Q: A leucine on a helix of the target, dephospho-CoA kinase from Chrysiogenaceae, lies against several side chains of a nanobody binder. Both chains are numbered sequentially.

The target is: MLIGLTGGIGSGKSTVSALLRARGVPVIDADEIGRAALTAGSPLLPEVVEAFGSHILDDQGQLDRRKLRAEIFSSPTRREQLNRLVHPYIARQRDLEIDRLRANHSVLFYDAALLLESEARTLMDAIVVVACEPEVQIRRVMERDGISRQQAVDAINAQMSLEGRLACADYVIDNNRDDMAHLEKQVDELLALLTQQAGRHTPQEK

The starting nanobody is: DVQLVESGGGLVQPGGSLRLSCAASESKSSASRNAWYRQGPGEQRELVAVIIGETAANYADSVKGRFTISRDNAKNMVYLLMSNLRPEDTAVYYCNRGKKGPWGQGTQVTVSS

Predicted starting complex, target first:
Amino acid sequence: MLIGLTGGIGSGKSTVSALLRARGVPVIDADEIGRAALTAGSPLLPEVVEAFGSHILDDQGQLDRRKLRAEIFSSPTRREQLNRLVHPYIARQRDLEIDRLRANHSVLFYDAALLLESEARTLMDAIVVVACEPEVQIRRVMERDGISRQQAVDAINAQMSLEGRLACADYVIDNNRDDMAHLEKQVDELLALLTQQAGRHTPQEK
Amino acid sequence: DVQLVESGGGLVQPGGSLRLSCAASESKSSASRNAWYRQGPGEQRELVAVIIGETAANYADSVKGRFTISRDNAKNMVYLLMSNLRPEDTAVYYCNRGKKGPWGQGTQVTVSS
Repeated sequence: MLIGLTGGIGSGKSTVSALLRARGVPVIDADEIGRAALTAGSPLLPEVVEAFGSHILDDQGQLDRRKLRAEIFSSPTRREQLNRLVHPYIARQRDLEIDRLRANHSVLFYDAALLLESEARTLMDAIVVVACEPEVQIRRVMERDGISRQQAVDAINAQMSLEGRLACADYVIDNNRDDMAHLEKQVDELLALLTQQAGRHTPQEK
Repeated sequence: DVQLVESGGGLVQPGGSLRLSCAASESKSSASRNAWYRQGPGEQRELVAVIIGETAANYADSVKGRFTISRDNAKNMVYLLMSNLRPEDTAVYYCNRGKKGPWGQGTQVTVSS
């Protein structure tokens, strides 16, 4: 079973992801794949050079991320052009990791902040939303990032609403409390349900 | 084999109240999504309320302040308390534990002017 894990900024999604990994459950991190797409020696390099020109390379012929960031910061058109190259790469790497992990794991997670906004949503057998009230999100973002309340509110409001995420959820992890034991209990209960469902349906269907 | 049975619907005047009940055949994880949806004539089902945790819930904007979702795990029950009902609240109401299912049979609520 392929399980989508998502949640808003300040919801504690990364804490849930860490708890899953600690229990031996594989978690494919979409944001980590996206970052790797732009590292030196990336297999995307020929395509990026074709689209942006060789001036984005350093003296050793490797992608200069600073030059590329400068180009996309000032140009929405260039930013979207880069995204069109990167999104297919993320999808391919995701699919490779899924195929590799399914050999030894009946349950695996795909962790993506933008899961519900992406085509990856349709590939998930179930969707888990890590949720907390907006005031809890605001407090946590302010504390984590050292930013003003208004900046935290703006960041939260730039994302899909909690109501919109919950409309898509099959499971909800409540992270309103600063209580690790409560969070661990929910993760353990969720894994018990998912493992039982995967064990009943030896094929990919239930 | 979880089965869900809604009850408590009926005909009510505008401004009235109803309490809907959802009986489940089994008690499950607190991570299971307990929700109420409604479907008006010719419309898609829309999310009305969902339990986030033991004490927290989220509501559609159209029902905030009027509807309250609650759960009694000992009885395997989920409730929707509806107050200050309006004609636009007329729908079949369904309880649910995940968007893909299981779904109950639904209970009709009719608010007539």

How does it sit?

A: Its V50, I52 and N58 gather around that leucine, target L166, while its CDR1 hydrogen-bonds to target V172 and E189. All structures and binding outcomes here come from computation, not measurement.

Q: Changes are named by nanobody position, and each mutant is built on and compared with the current lead. In CDR3, the K99 backbone hydrogen-bonds to target D170. What does K99W do?

A: It is predicted to destabilize the complex. No reliable binding arrangement emerges, perhaps because tryptophan is too bulky beside this target loop.

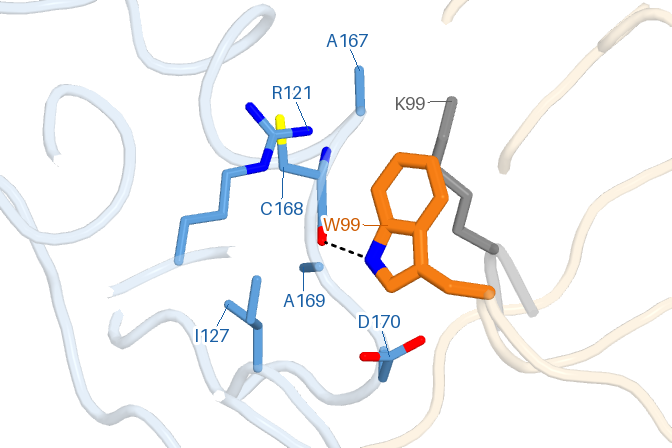
K99W near target C168, A169 and D170, with the old side chain gray, the new one orange and target residues blue. These views use one predicted model apiece and draw its polar contacts as dashes; some don't hold up in repeat predictions, and the text doesn't count them.

Q: I52 in CDR2 rests against target L166 and D174. What about I52M?

A: The prediction is a less stable complex, with no settled placement. Flexible methionine may fill this space less snugly than branched isoleucine.

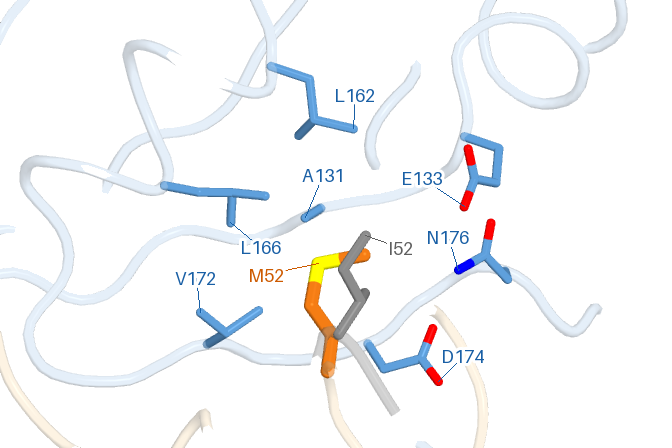
I52M near target L166 and D174.

Q: S30 in CDR1 hydrogen-bonds to target E189, and R97 in CDR3 grazes target D170. And S30V with R97T?

A: Together they are predicted to destabilize the complex, leaving the docking uncertain. Valine lacks serine's hydroxyl and threonine lacks arginine's charge, so either could be responsible.

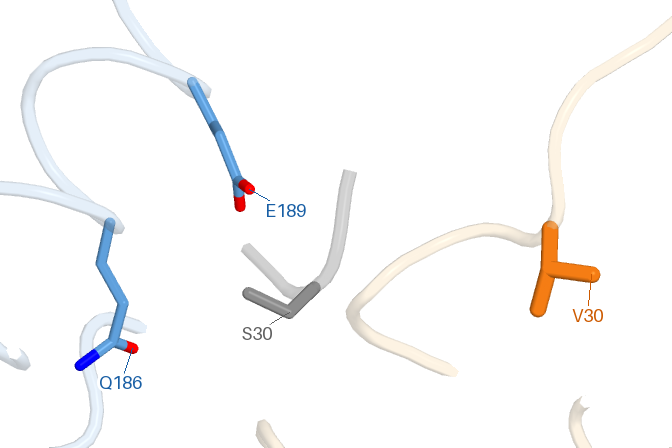
S30V overlaid on the earlier pose, near target Q186 and E189.

Q: V50 in CDR2 leans on target L166. How does V50P fare?

A: Predicted stability falls, and the nanobody finds no dependable position. Proline has no backbone NH and may distort the strand facing L166.

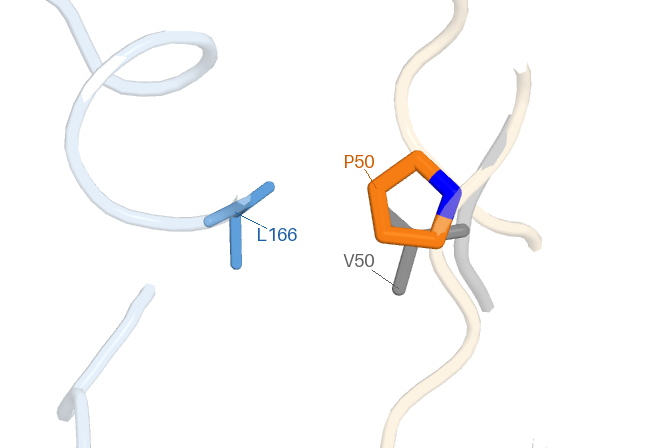
V50P overlaid on the earlier pose, beside target L166.

Q: Suppose V50L, at that same contact, comes with A56K, where the CDR2 alanine brushes target E133 and N176?

A: The pair is predicted to destabilize the complex. Its geometry is unresolved; both side chains grow, and either might crowd the interface.

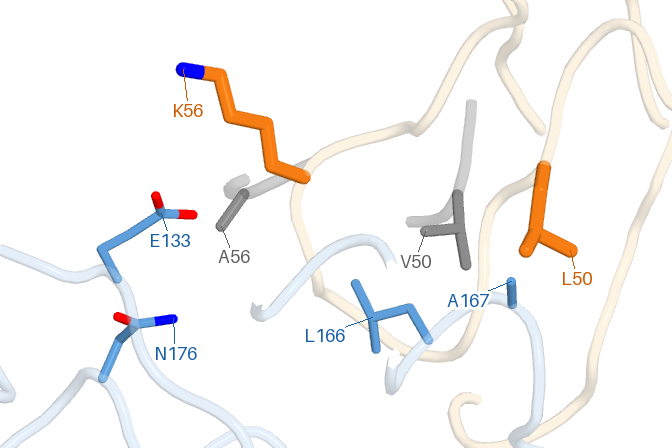
V50L and A56K near target E133, L166 and N176.

Q: G53 in CDR2 only skims target D174. What follows from G53D?

A: A destabilized complex is predicted, without a trustworthy pose. The new carboxylate may repel D174, or the loop may need glycine's flexibility.

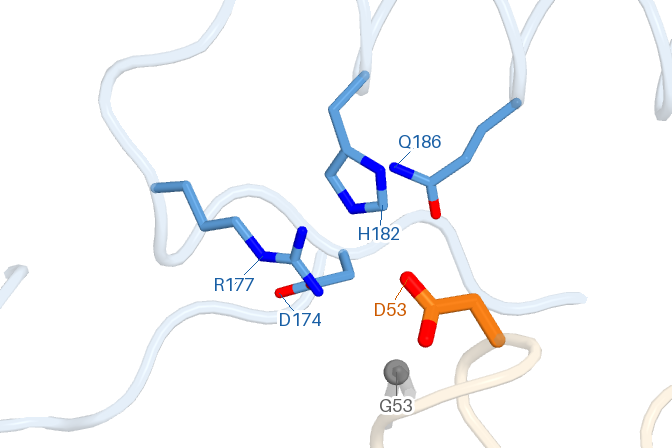
G53D near target D174 and R177.

Q: G98 in CDR3 lightly touches target A169 and D170. What about G98R?

A: This is predicted to stabilize the complex, and it becomes the current lead. R98 lies against target D170 and Y171 and hydrogen-bonds to Y171, while nanobody K99 gains a backbone hydrogen bond with target A169. Some neighboring contacts are lost, but arginine's reach and charge probably suit this acidic spot.

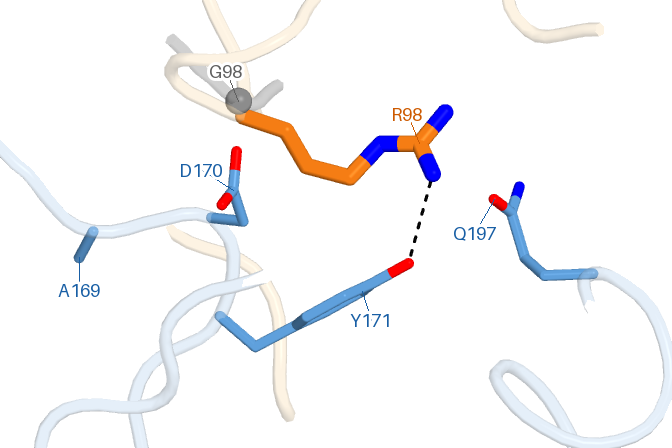
G98R near target D170 and Y171.

Q: R33 in CDR1 hydrogen-bonds to the target A169 backbone and rests on A169 and V172. And R33K?

A: Predicted stability stays about the same, so R33 remains. Lysine keeps those contacts and reaches the target L166 backbone, though a few contacts elsewhere disappear. Either long, positive side chain seems able to serve these carbonyls.

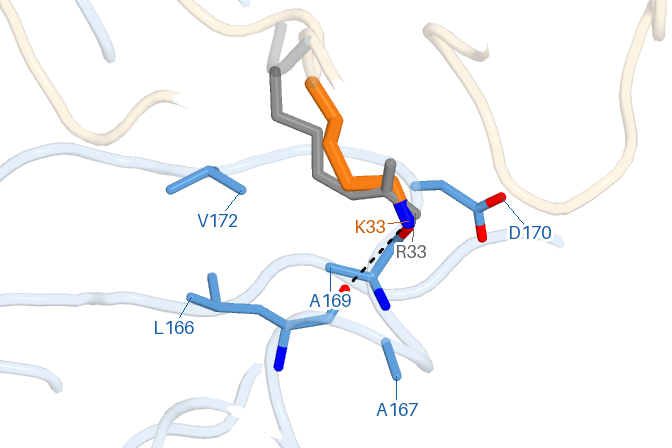
R33K near target L166, A169 and V172.

Q: S30 bonds to target E189 through backbone and side chain, and A56 grazes target E133. What do S30T and A56S do together?

A: They are predicted to leave stability essentially unchanged, and neither is kept. T30 retains a hydrogen bond to E189 but loses the backbone one, while S56 only brushes target D174 and N176.

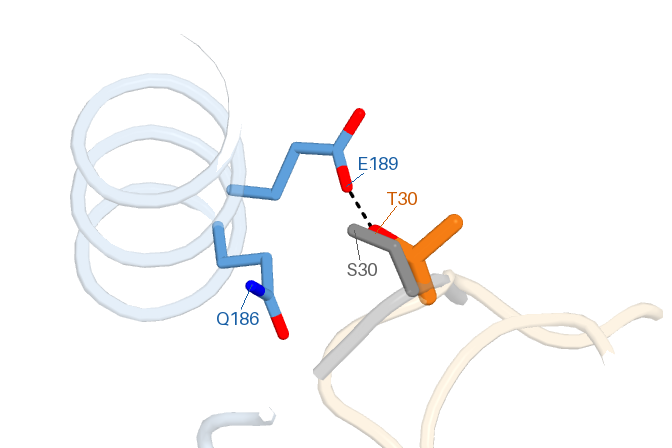
S30T near target Q186 and E189.

Q: Y59 in CDR2 has just a glancing contact with target E163. What about Y59D?

A: It is predicted to destabilize the complex severely, with no credible docking. So faint a contact hardly explains that; the tyrosine may support the nanobody's own fold.

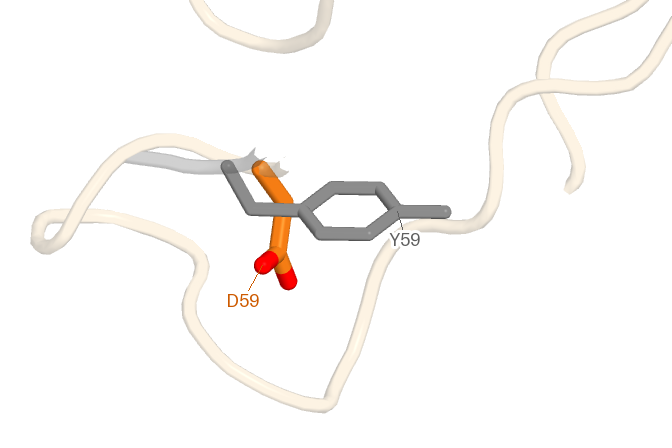
Y59D overlaid on the earlier pose, with no target residue close enough to draw.

Q: And Y59T at that spot near target E163, combined with V50L against target L166?

A: A large loss of stability is predicted, and the placement is uncertain. The blame cannot be divided, though the result fits a need for tyrosine at 59.

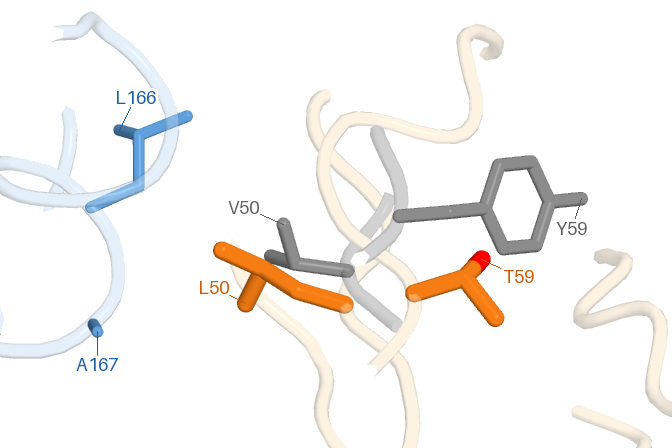
V50L and Y59T, with target L166 and A167.

Q: E54 in CDR2 forms a salt bridge with target R177. How does E54Y fare?

A: The change is predicted to destabilize the complex greatly. No firm pose appears, plausibly because neutral tyrosine cannot replace the charge pairing.

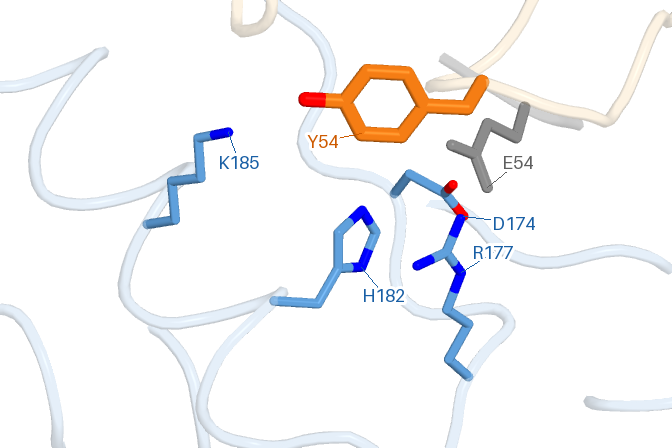
E54Y near target D174 and R177.

Q: What about A56S alone, where alanine grazes target E133?

A: It is predicted to stabilize the complex and joins G98R in the current lead. S56 still only brushes target E133 and N176, so the contacts explain little, though a hydroxyl suits such polar neighbors. S30T may have masked this benefit earlier.

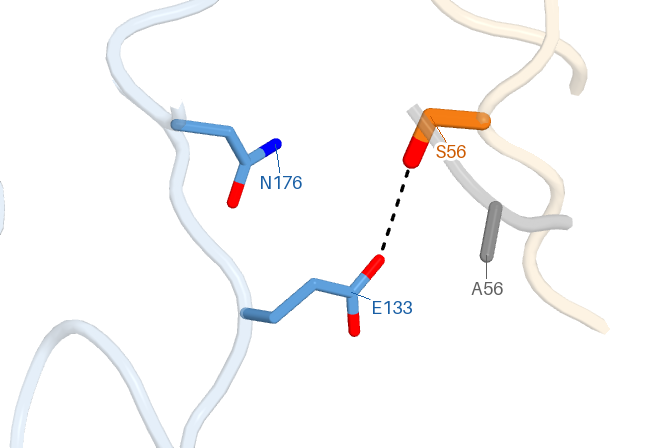
A56S near target E133 and N176.

Q: A31 in CDR1 pairs backbones with target V172 and touches L190. K99 touches target C168, and its backbone bonds to A169 and D170. What do A31L and K99P do?

A: The prediction is a more stable complex, and both enter the current lead. L31 keeps the backbone pairing and nestles against target Q186, E189 and L190. P99 rests on C168 and A169 without the hydrogen bonds. Nanobody R33 gains a backbone bond with target D170, while R98 loses its contacts with D170 and Y171. Leucine's broader packing may help, but neither change is isolated.

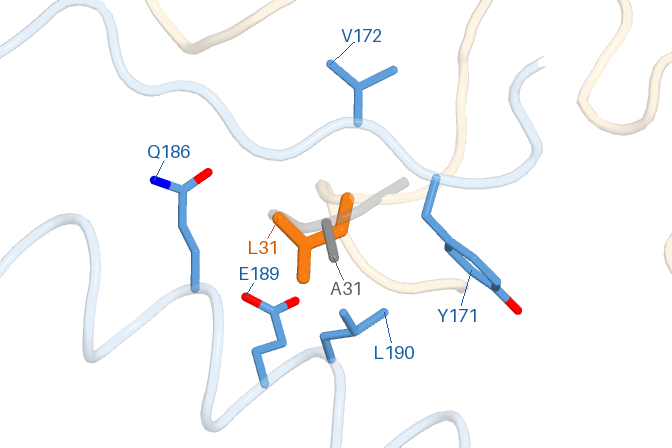
A31L near target V172, Q186, E189 and L190.

Q: E54 still pairs with target R177. What about E54G?

A: This is predicted to destabilize the complex sharply. Glycine makes no lasting target contact, and nanobody R33 and I52 lose contacts too. With both a larger and a smaller replacement faring badly, the negative charge probably matters.

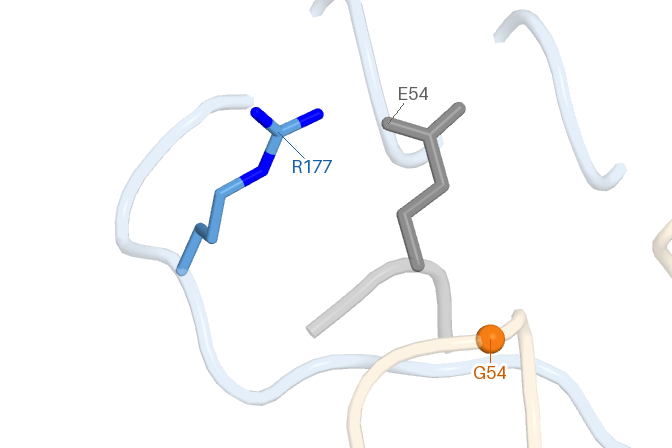
E54G beside target R177.

Q: P99 sits against target C168 and A169. And P99A?

A: Little change in stability is predicted, so proline stays. Alanine keeps those contacts and restores backbone bonds to target A169 and D170, while nanobody R33 loses its bond to D170. The trade appears even, suggesting that the proline ring is not essential.

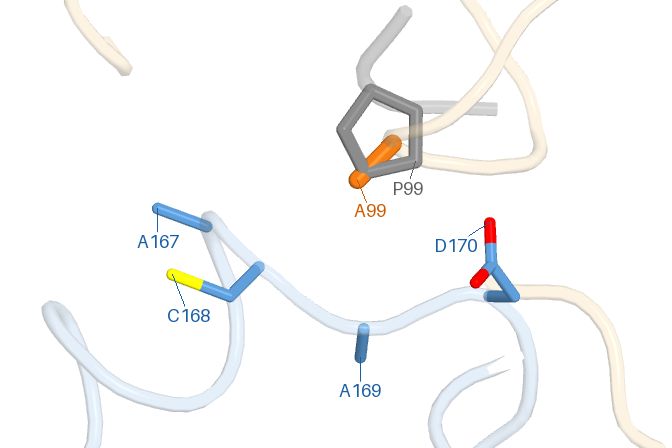
P99A near target C168, A169 and D170.

Q: S30 now only skims target E189, while S56 hydrogen-bonds to target E133 and N176. What do S30R and S56I do?

A: They are predicted to destabilize the complex heavily, leaving no convincing arrangement. Isoleucine cannot make serine's side-chain bonds and arginine may crowd CDR1, but their effects cannot be separated.

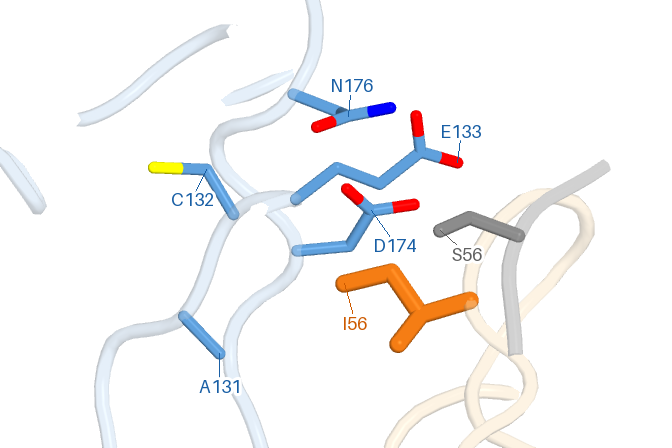
S56I near target E133 and N176.

Q: S32 in CDR1 brushes target D170 and Y171. What about S32Y?

A: It is predicted to stabilize the complex and is carried forward. Y32 lies against target Y171, probably covering aromatic surface that serine is too small to bury.

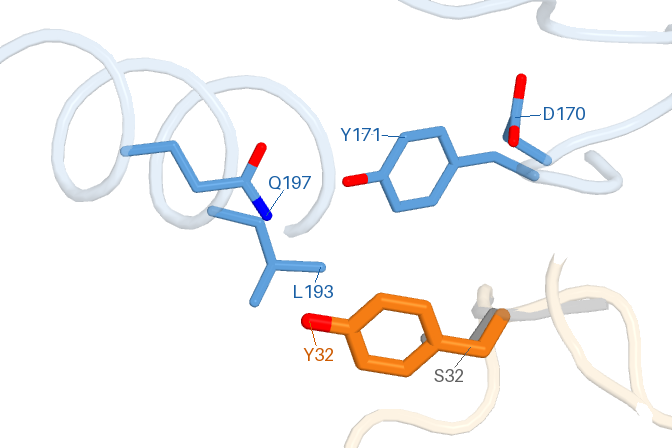
S32Y near target D170 and Y171.

Q: Which design is best overall?

A: That mutant, carrying A31L, S32Y, A56S, G98R and K99P. Its complex is predicted to be far more stable than the starting one, with a confidently modelled interface.

Its sequence is: DVQLVESGGGLVQPGGSLRLSCAASESKSSLYRNAWYRQGPGEQRELVAVIIGETSANYADSVKGRFTISRDNAKNMVYLLMSNLRPEDTAVYYCNRRPKGPWGQGTQVTVSS

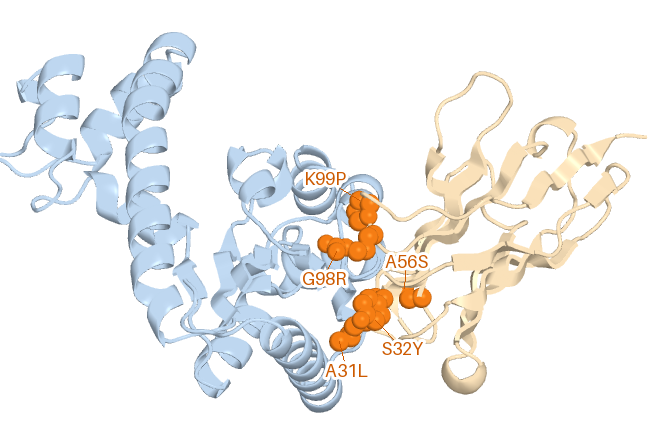
The whole final complex, with the target pale blue, the nanobody pale orange and side chains that differ from the start as orange spheres.

Q: What does this target want from a binder?

A: The predictions favor branched hydrophobic residues, V50 and I52, around target L166. In CDR1 they favor backbone pairing with target V172 at position 31, where leucine also reaches L190 and L193, a tyrosine at 32 against target Y171, and arginine or lysine at 33 for the target's backbone carbonyls. In CDR3 they favor arginine at 98, which ends up salt-bridged to target D170, and accept proline or alanine at 99. A small hydroxyl at 56 suits target E133 and N176.

They also favor keeping Y59 and E54, although the E54 bridge to target R177 is not among the final modelled contacts. The changes to avoid are tryptophan at 99, proline at 50, methionine at 52, aspartate at 53 or 59, and loss of the acid at 54.